A binder for this site on bacterial single-stranded DNA-binding protein faces a mixed surface. Its strands and loops place aliphatic and aromatic side chains beside both acidic and basic ones, so covering the nonpolar groups also means accommodating their charged neighbours. All structures here are modeled, and every effect on binding is a prediction from them rather than a measurement.

Target sequence: MARGVNKVILVGNVGGDPETRYLPNGNAVTNVTLATSESWKDKQTGQQQERTEWHRVVFFGRLAEIVAEYVRKGSQIYVEGSLRTRKWQGQDGQDKYTTEIVVDINGNMQLLGGRPGAGGDDAPRAPREPQQRPQQAPRPAPQQQAPAPQPAPDYDSFDDDIPF

Starting minibinder, 82 residues: ETPAEAFRRYLAEYRERGDEAVTEFRRAFGGQPLEQNPELIRQAAAIIVAMTGDELNALQFAYRFFGEPILDEYERAYRAAQ

Predicted complex (target, then binder):
């Protein structure tokens, strides 16, 4: 019986093109950096606050191949994975910790909004609410409006400098 | 028990115990920095190369413990076994 839950679910934008390594047994490993942003109003000061978190995401197996083929810098993706922190020793002898989200055969990835250019350029409001992912030809509808959310683009909040 | 024998045992437990197996392996040797031990990484890679089936699971377990160096060593060991 498992003792607890180690599950991470993220929706965010990829910070650089995926980096893929193919092992000689045919398995792929793909690394991306994923940005998630949130904003809120500080209850003490009333000021709008924004925070961007950067995540290291590692894909194994078939998902690694799919990410390598279809995901690029700026793509919005949904991931399900688990946290992994490993301890290692730096050049100065100090303990260092690296935390990654590992997406393996028990995880999931979905590219949101389709290819870059199909979704990212004209709809900065796509991340605000769960919209119908297959917005391709088969759905006439509703969209957008979806509007929603709308708001001003969020990437000012992505300007936070995170040292990864 | 040697570190390589511990690696085999905790790998075998990984399917049922998940991250707990990784955590217990990390503690098994009194805080020695096994994650960076080049000889253990080499031995672990050789163990994975010798497996038939389930290599992806073994690589995932080893990656959670060693990180990127296990991939380098796996590739070297795999090619040497050809």
């Amino acid at each position: 019986m498992a003792r607890g839950v180690n599950k991470v679910i993220l929706v965010g934008n990829v910070g650089g093109d995926p980096e893929t390594r193919y092992l000689p047994n045919g398995n792929a490993v793909t690394n991306v950096t994923l940005a998630t942003s949130e904003s809120w109003k500080d209850k003490q000061t009333g000021q709008q606050q924004e925070r961007t978190e950067w995540h290291r995401v590692v894909f194994f197996g078939r998902l690694a191949e799919i990410v390598a083929e279809y995901v690029r810098k700026g793509s919005q993706i949904y991931v399900e994975g688990s946290l992994r922190t490993r301890k290692w020793q730096g050049q100065d002898g100090q303990d260092k910790y690296t935390t990654e989200i590992v997406v393996d055969i028990n995880g999931n990835m979905q590219l949101l909004g389709g290819r870059p250019g199909a979704g990212g350029d004209d709809a900065p409001r796509a991340p605000r609410e769960p919209q119908q992912r297959p917005q391709q030809a088969p759905r006439p509808a509703p969209q957008q409006q979806a509007p929603a959310p709308q708001p001003a683009p969020d990437y000012d909040s992505f300007d936070d400098d995170i040292p990864f | 028990e040697t570190p390589a024998e511990a690696f085999r045992r905790y790998l075998a437990e990984y399917r049922e115990r998940g991250d707990e197996a990784v955590t217990e392996f990390r503690r098994a040797f009194g805080g020695q920095p096994l994650e960076q031990n080049p000889e253990l990484i080499r031995q672990a890679a050789a163990i994975i190369v010798a497996m038939t089936g389930d290599e992806l699971n073994a690589l995932q377990f080893a990656y959670r413990f060693f990180g990127e160096p296990i991939l380098d060593e796996y590739e070297r060991a795999y090619r040497a076994a050809q």

The starting binder engages mainly through helices 4 and 5. Each mutant is made from the running best and compared with it.

The mutant L71W, E75D, Y78A ranks lower than the start. In helix 5, L71 originally rests against target R21, L23 and V29, E75 pairs with target R21, and Y78 covers target P24 and N25. The mutant has no reliable pose, so crowding by tryptophan and lost reach at the other two positions are only plausible causes.

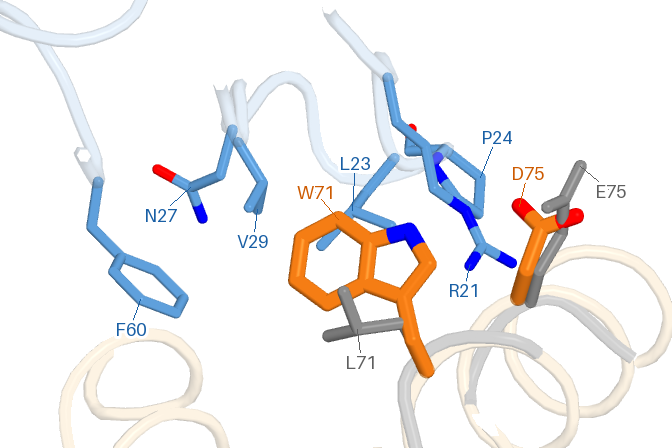
L71W and E75D are overlaid on the earlier pose near target R21, L23 and P24, with old side chains gray, new ones orange and target residues blue. Here and below, any dashes link polar atoms that lie close in one sampled model; only those that persist from model to model count as bonds in the text.

Q36L, L56Q and R64D together are predicted to weaken binding. Loop residue Q36 only grazes the target, but in helix 4, L56 meets target N27 and F60, and R64 forms a salt bridge with target D104. The new placement is uncertain, though aspartate could turn that attraction into repulsion.

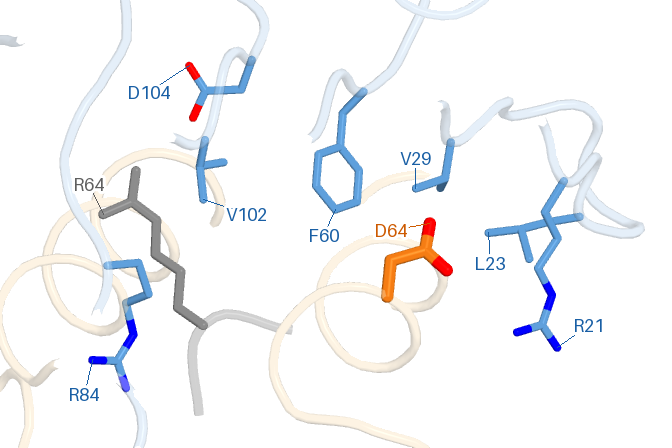
R64D is overlaid on the earlier pose near target R84 and D104.

With L59Y and Y63K, the binder is inferior by the score. In helix 4, L59 lightly touches target L23 and N25, while Y63 lies on target V58 and F60 and hydrogen-bonds to target E100. Lysine might pair with that glutamate but lacks the ring for packing; no dependable pose settles the question.

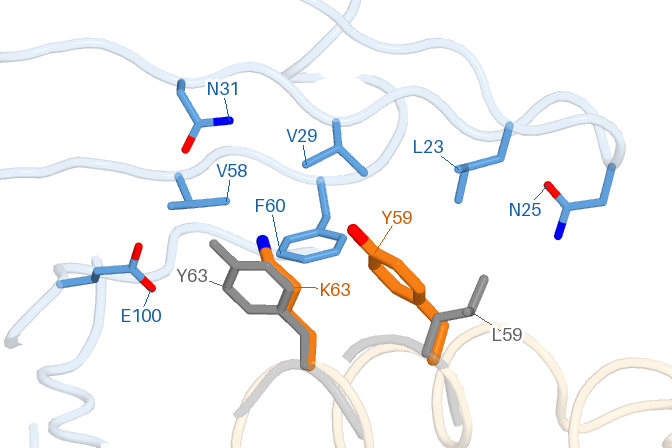
L59Y and Y63K are overlaid near target L23, V58, F60 and E100.

The D19E, Q36D mutant ranks higher. In helix 2, D19 hydrogen-bonds to target N6, whereas E19, one methylene longer, lies against N6 and bonds to target S82. D36 merely brushes target K87. Elsewhere, binder Y14 gains packing on target I105 and binder E35 a salt bridge with target R84. Neither mutation is isolated, and both enter the running best.

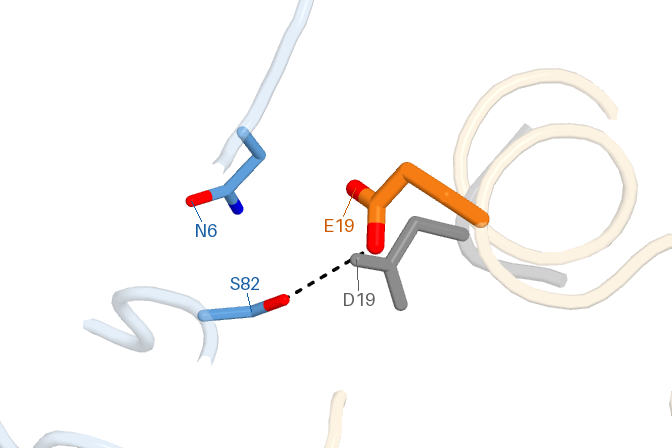
D19E appears beside target N6 and S82, with the old binder laid onto the new pose.

L56M with R79K ranks about the same and is not kept. Methionine retains leucine's contacts with target N27 and F60, though not G61, suggesting that a flexible nonpolar chain of similar size can serve. In helix 5, K79 loses arginine's faint contact with target P24, and Y78 comes away from target N25.

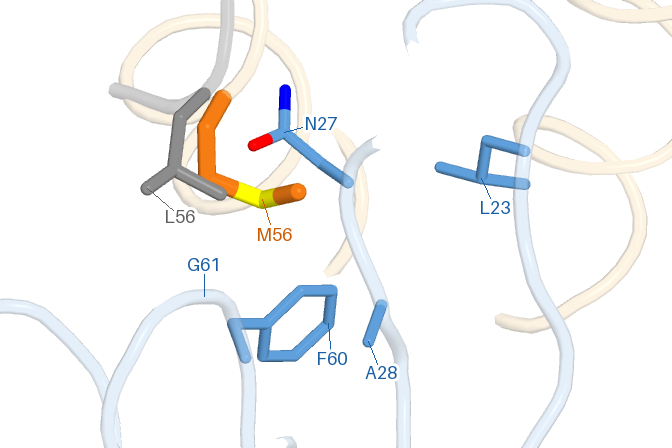
L56M is shown with target N27, F60 and G61.

Combining L56V and L71A is predicted to weaken binding greatly. Binder L56 covers target N27, F60 and G61, and binder L71 covers target L23 and V29. Shortening both probably leaves two patches underfilled, although the mutant cannot be placed with confidence.

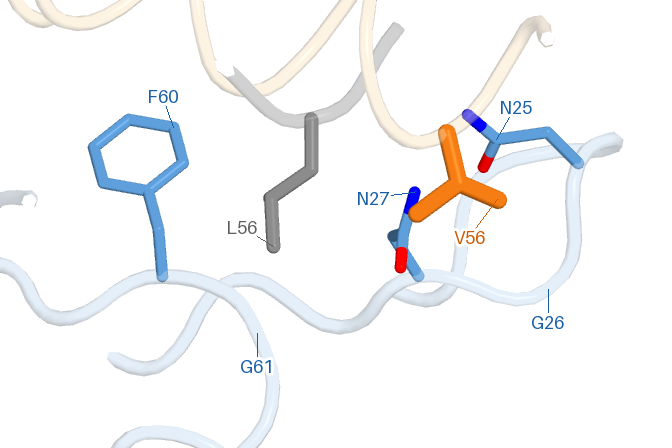
L56V is overlaid on the earlier pose near target N27, F60 and G61.

Y63W plus E68D ranks far lower. In the running best, Y63 fits among target V58, F60, E100 and V102, and E68 in helix 5 pairs with target R21. The bulkier indole lacks tyrosine's hydroxyl, and aspartate has less reach than glutamate. Either could matter, but the new geometry is unreliable.

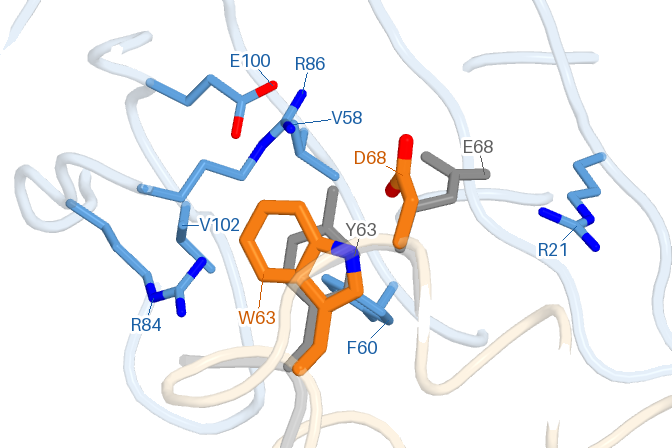
Y63W and E68D are shown with target R21, V58, F60 and E100.

The mutant Y14H, E19P, P33D is predicted to bind far worse. Y14 in helix 1 bonds to target D104 and leans on target I105, E19 bonds to target S82, and loop residue P33 has no steady partner. No clear pose emerges. Proline cannot make glutamate's side-chain bond and may distort helix 2, while histidine may fall short of tyrosine's contacts.

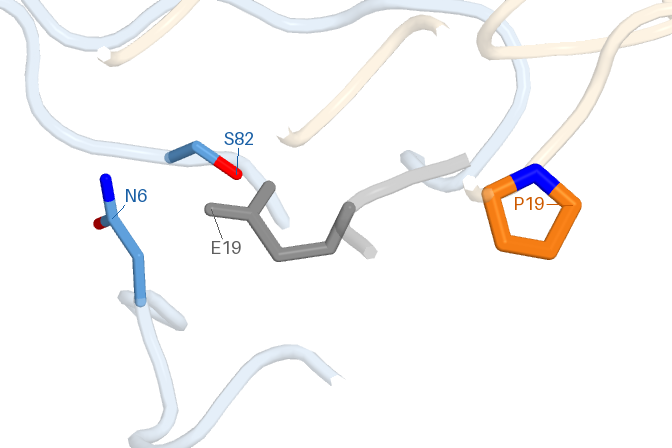
E19P is overlaid on the earlier pose near target N6 and S82.

V22Y and Q60D make the binder far inferior by the score. V22 in helix 2 has no persistent target contact, whereas Q60 in helix 4 lies against target F60 and D104. The pose is doubtful, but an acid beside D104 could be repelled, and the tyrosine could disturb the binder's own packing.

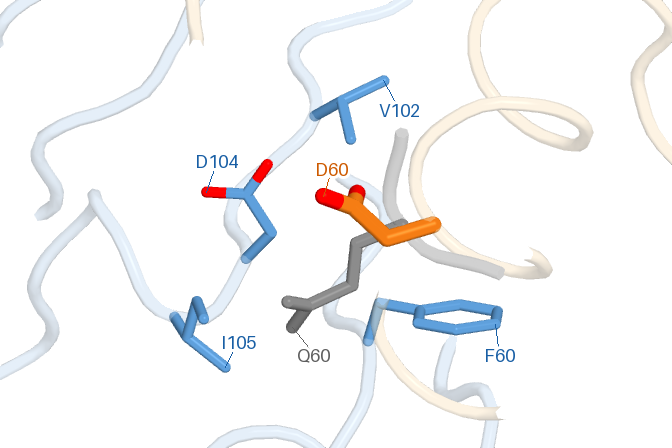
Q60D is shown with target F60, V102, D104 and I105.

E19D, I48V and E68Q leave predicted binding about unchanged, so the running best stands. D19 only skims target N6 and S82, and position 48 in helix 3 stays off the interface. Q68 trades the salt bridge with target R21 for a hydrogen bond to target E100. Binder Y14, E35 and L71 lose contacts, perhaps offset by a new bond from binder R64 to target S82. The charge at binder position 68 appears dispensable.

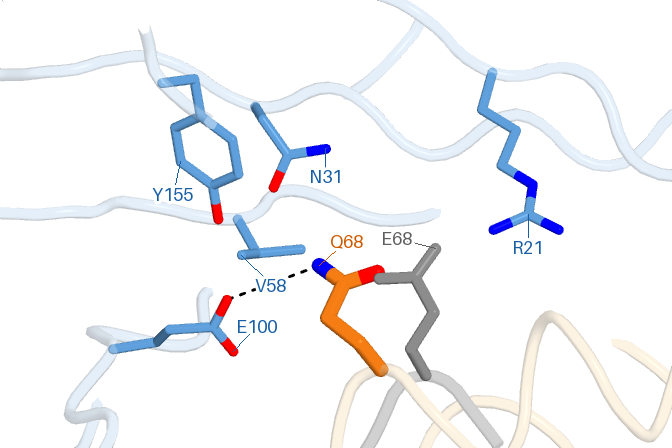
E68Q is shown with target R21 and E100.

The combination L56F, F65K, Y78G ranks far lower. Phenylalanine may be too bulky for leucine's place beside target F60, and glycine removes the ring covering target P24 and N25. F65 in helix 4 bonds to target R84 through backbone, so its side chain may instead support the fold. Without a trustworthy pose, these remain inferences.

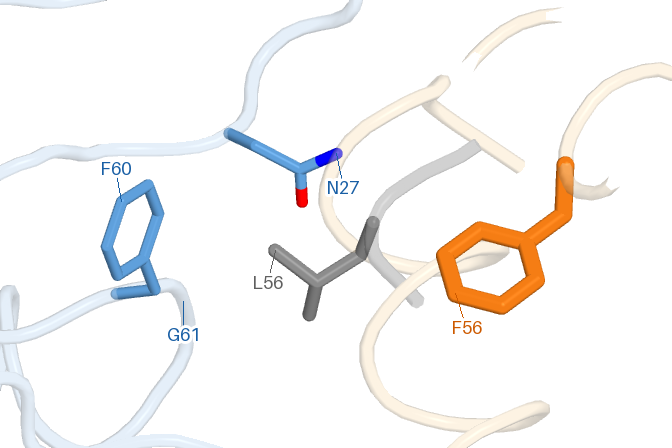
L56F is overlaid on the earlier pose near target N27, F60 and G61.

T23L, D36L and L56F are predicted to weaken binding sharply. Beforehand, T23 in helix 2 touches target A2 and binder D36 grazes target K87; the new contacts are unresolved. The recurrence of L56F casts suspicion on a rigid ring there, though it is not tested alone.

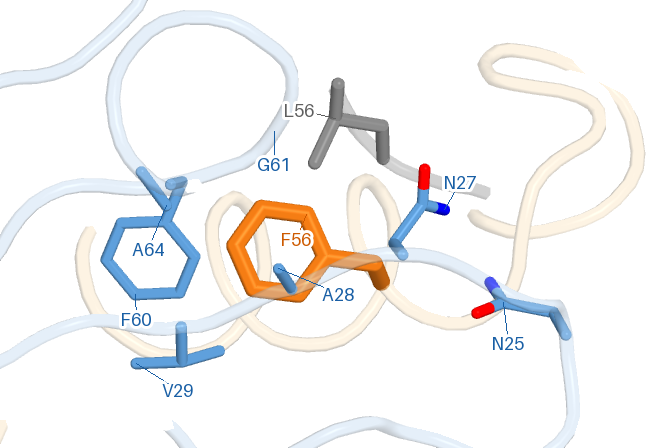
L56F is overlaid near target N27, V29, F60 and G61.

With E19D, L56D and Q60Y, the binder is predicted to bind worse. Binder D19 is tolerated in earlier designs, which points toward the two positions flanking target F60. Burying aspartate there would cost hydration, and tyrosine may crowd glutamine's space, but the model offers no firm placement.

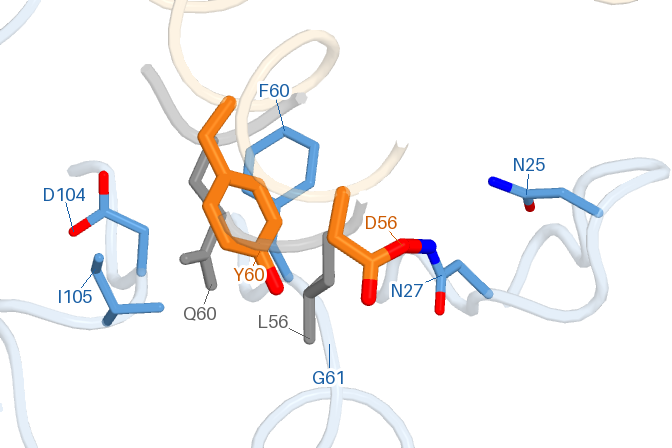
L56D and Q60Y are shown with target N27, F60 and D104.

R15Q, R27K and E35G together rank lower. Binder R15 in helix 1 and R27 in helix 2 make only glancing contacts, which disappear. Loop residue E35 pairs with target R84, rests on R86 and bonds to the K87 backbone, while glycine hardly reaches that stretch. This may be the main cost, although binder Y14 also loses target D104 and I105, and binder E19 its packing on target N6.

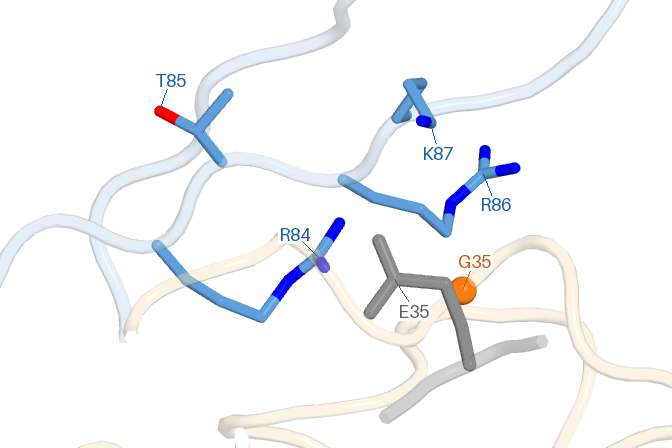
E35G is shown with target R84, R86 and K87.

The Y63R, L71F mutant is far inferior by the score. Arginine brings charge to tyrosine's seat on target V58, F60 and V102, and phenylalanine adds bulk where leucine meets target L23 and V29. Both may fit poorly, but the resulting contacts cannot be assigned.

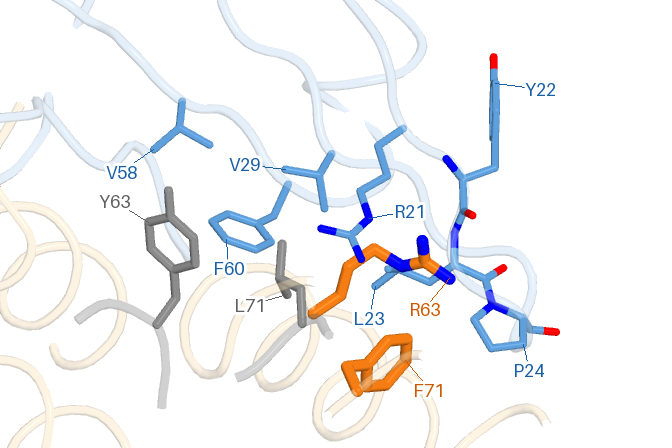
Y63R and L71F are overlaid near target L23, V29, V58 and F60.

Pairing E19D with L71H is predicted to weaken binding greatly. No convincing pose results. Given the earlier tolerance of binder D19, histidine is the likelier cause, its polar ring being a poor substitute for leucine against target L23 and V29.

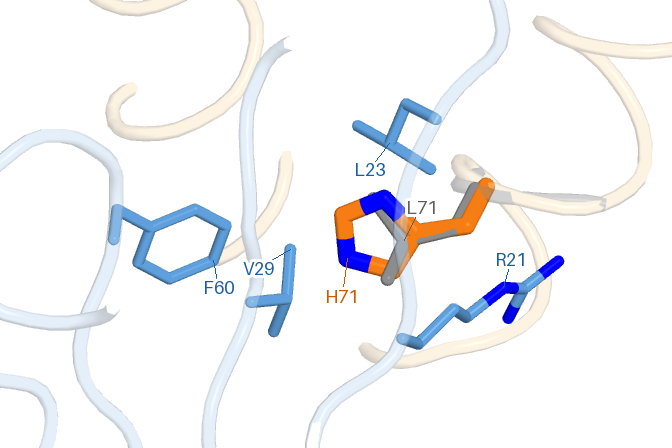
L71H is overlaid on the earlier pose near target R21, L23 and V29.

The mutant T23R, I41Q, N57L ranks far higher and becomes the running best. In helix 4, N57 scarcely meets target I105, whereas L57 packs against it, plausibly burying more nonpolar surface. R23 exchanges threonine's contact with target A2 for a hydrogen bond to the target G4 backbone, despite the like charge of nearby target R3. Position 41 in helix 3 has no steady target contact either way, and binder E19 loses its packing on target N6. The gain cannot be assigned to any single mutation.

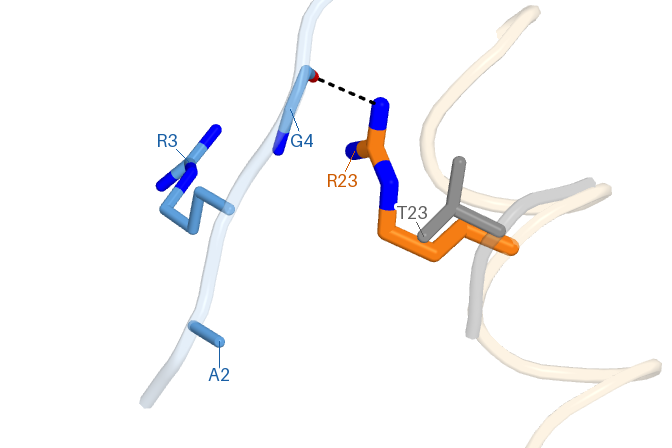
T23R is shown with target A2, R3 and G4.

The overall best carries D19E, T23R, Q36D, I41Q and N57L. Its modeled interface is confident, and it is predicted to bind far better than the start.

Final sequence: ETPAEAFRRYLAEYRERGEEAVREFRRAFGGQPLEDNPELQRQAAAIIVAMTGDELLALQFAYRFFGEPILDEYERAYRAAQ

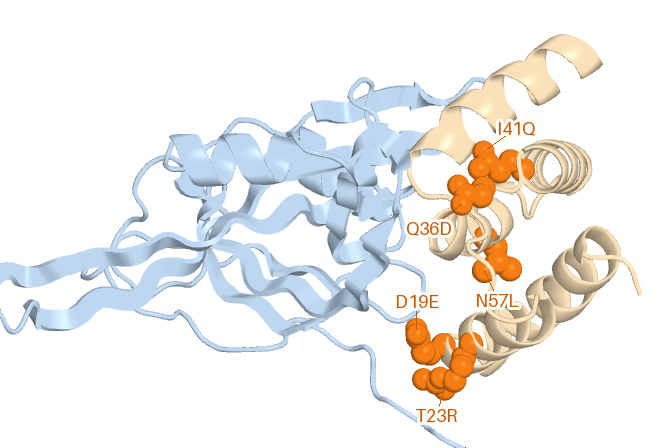
The final complex shows the target in pale blue and the binder in pale orange, with side chains changed from the start as orange spheres.

The predictions favor a closely fitted nonpolar center on binder helices 4 and 5. That means tyrosine at 63, covering target V58, F60 and V102 while bonding to E100; leucine or methionine at 56 and neutral glutamine at 60 against target F60; and leucine at 71 on target L23 and V29. In the best design, binder L57 and Y14 extend the packing to target I105, while binder Y74 and Y78 cover target P24 and N25.

Around this center, they favor complementary polar groups: binder E35 facing target R84, binder R64 facing target D104, and binder D72 and E75 facing target R21, with binder R23 reaching the target backbone. They disfavor mutants that shrink the leucines at 56 and 71 or swap them for rings or polar groups, replace Y63, strip the side chain from E35, or put acids beside target D104. Because the mutations come in groups, each of these preferences remains an inference.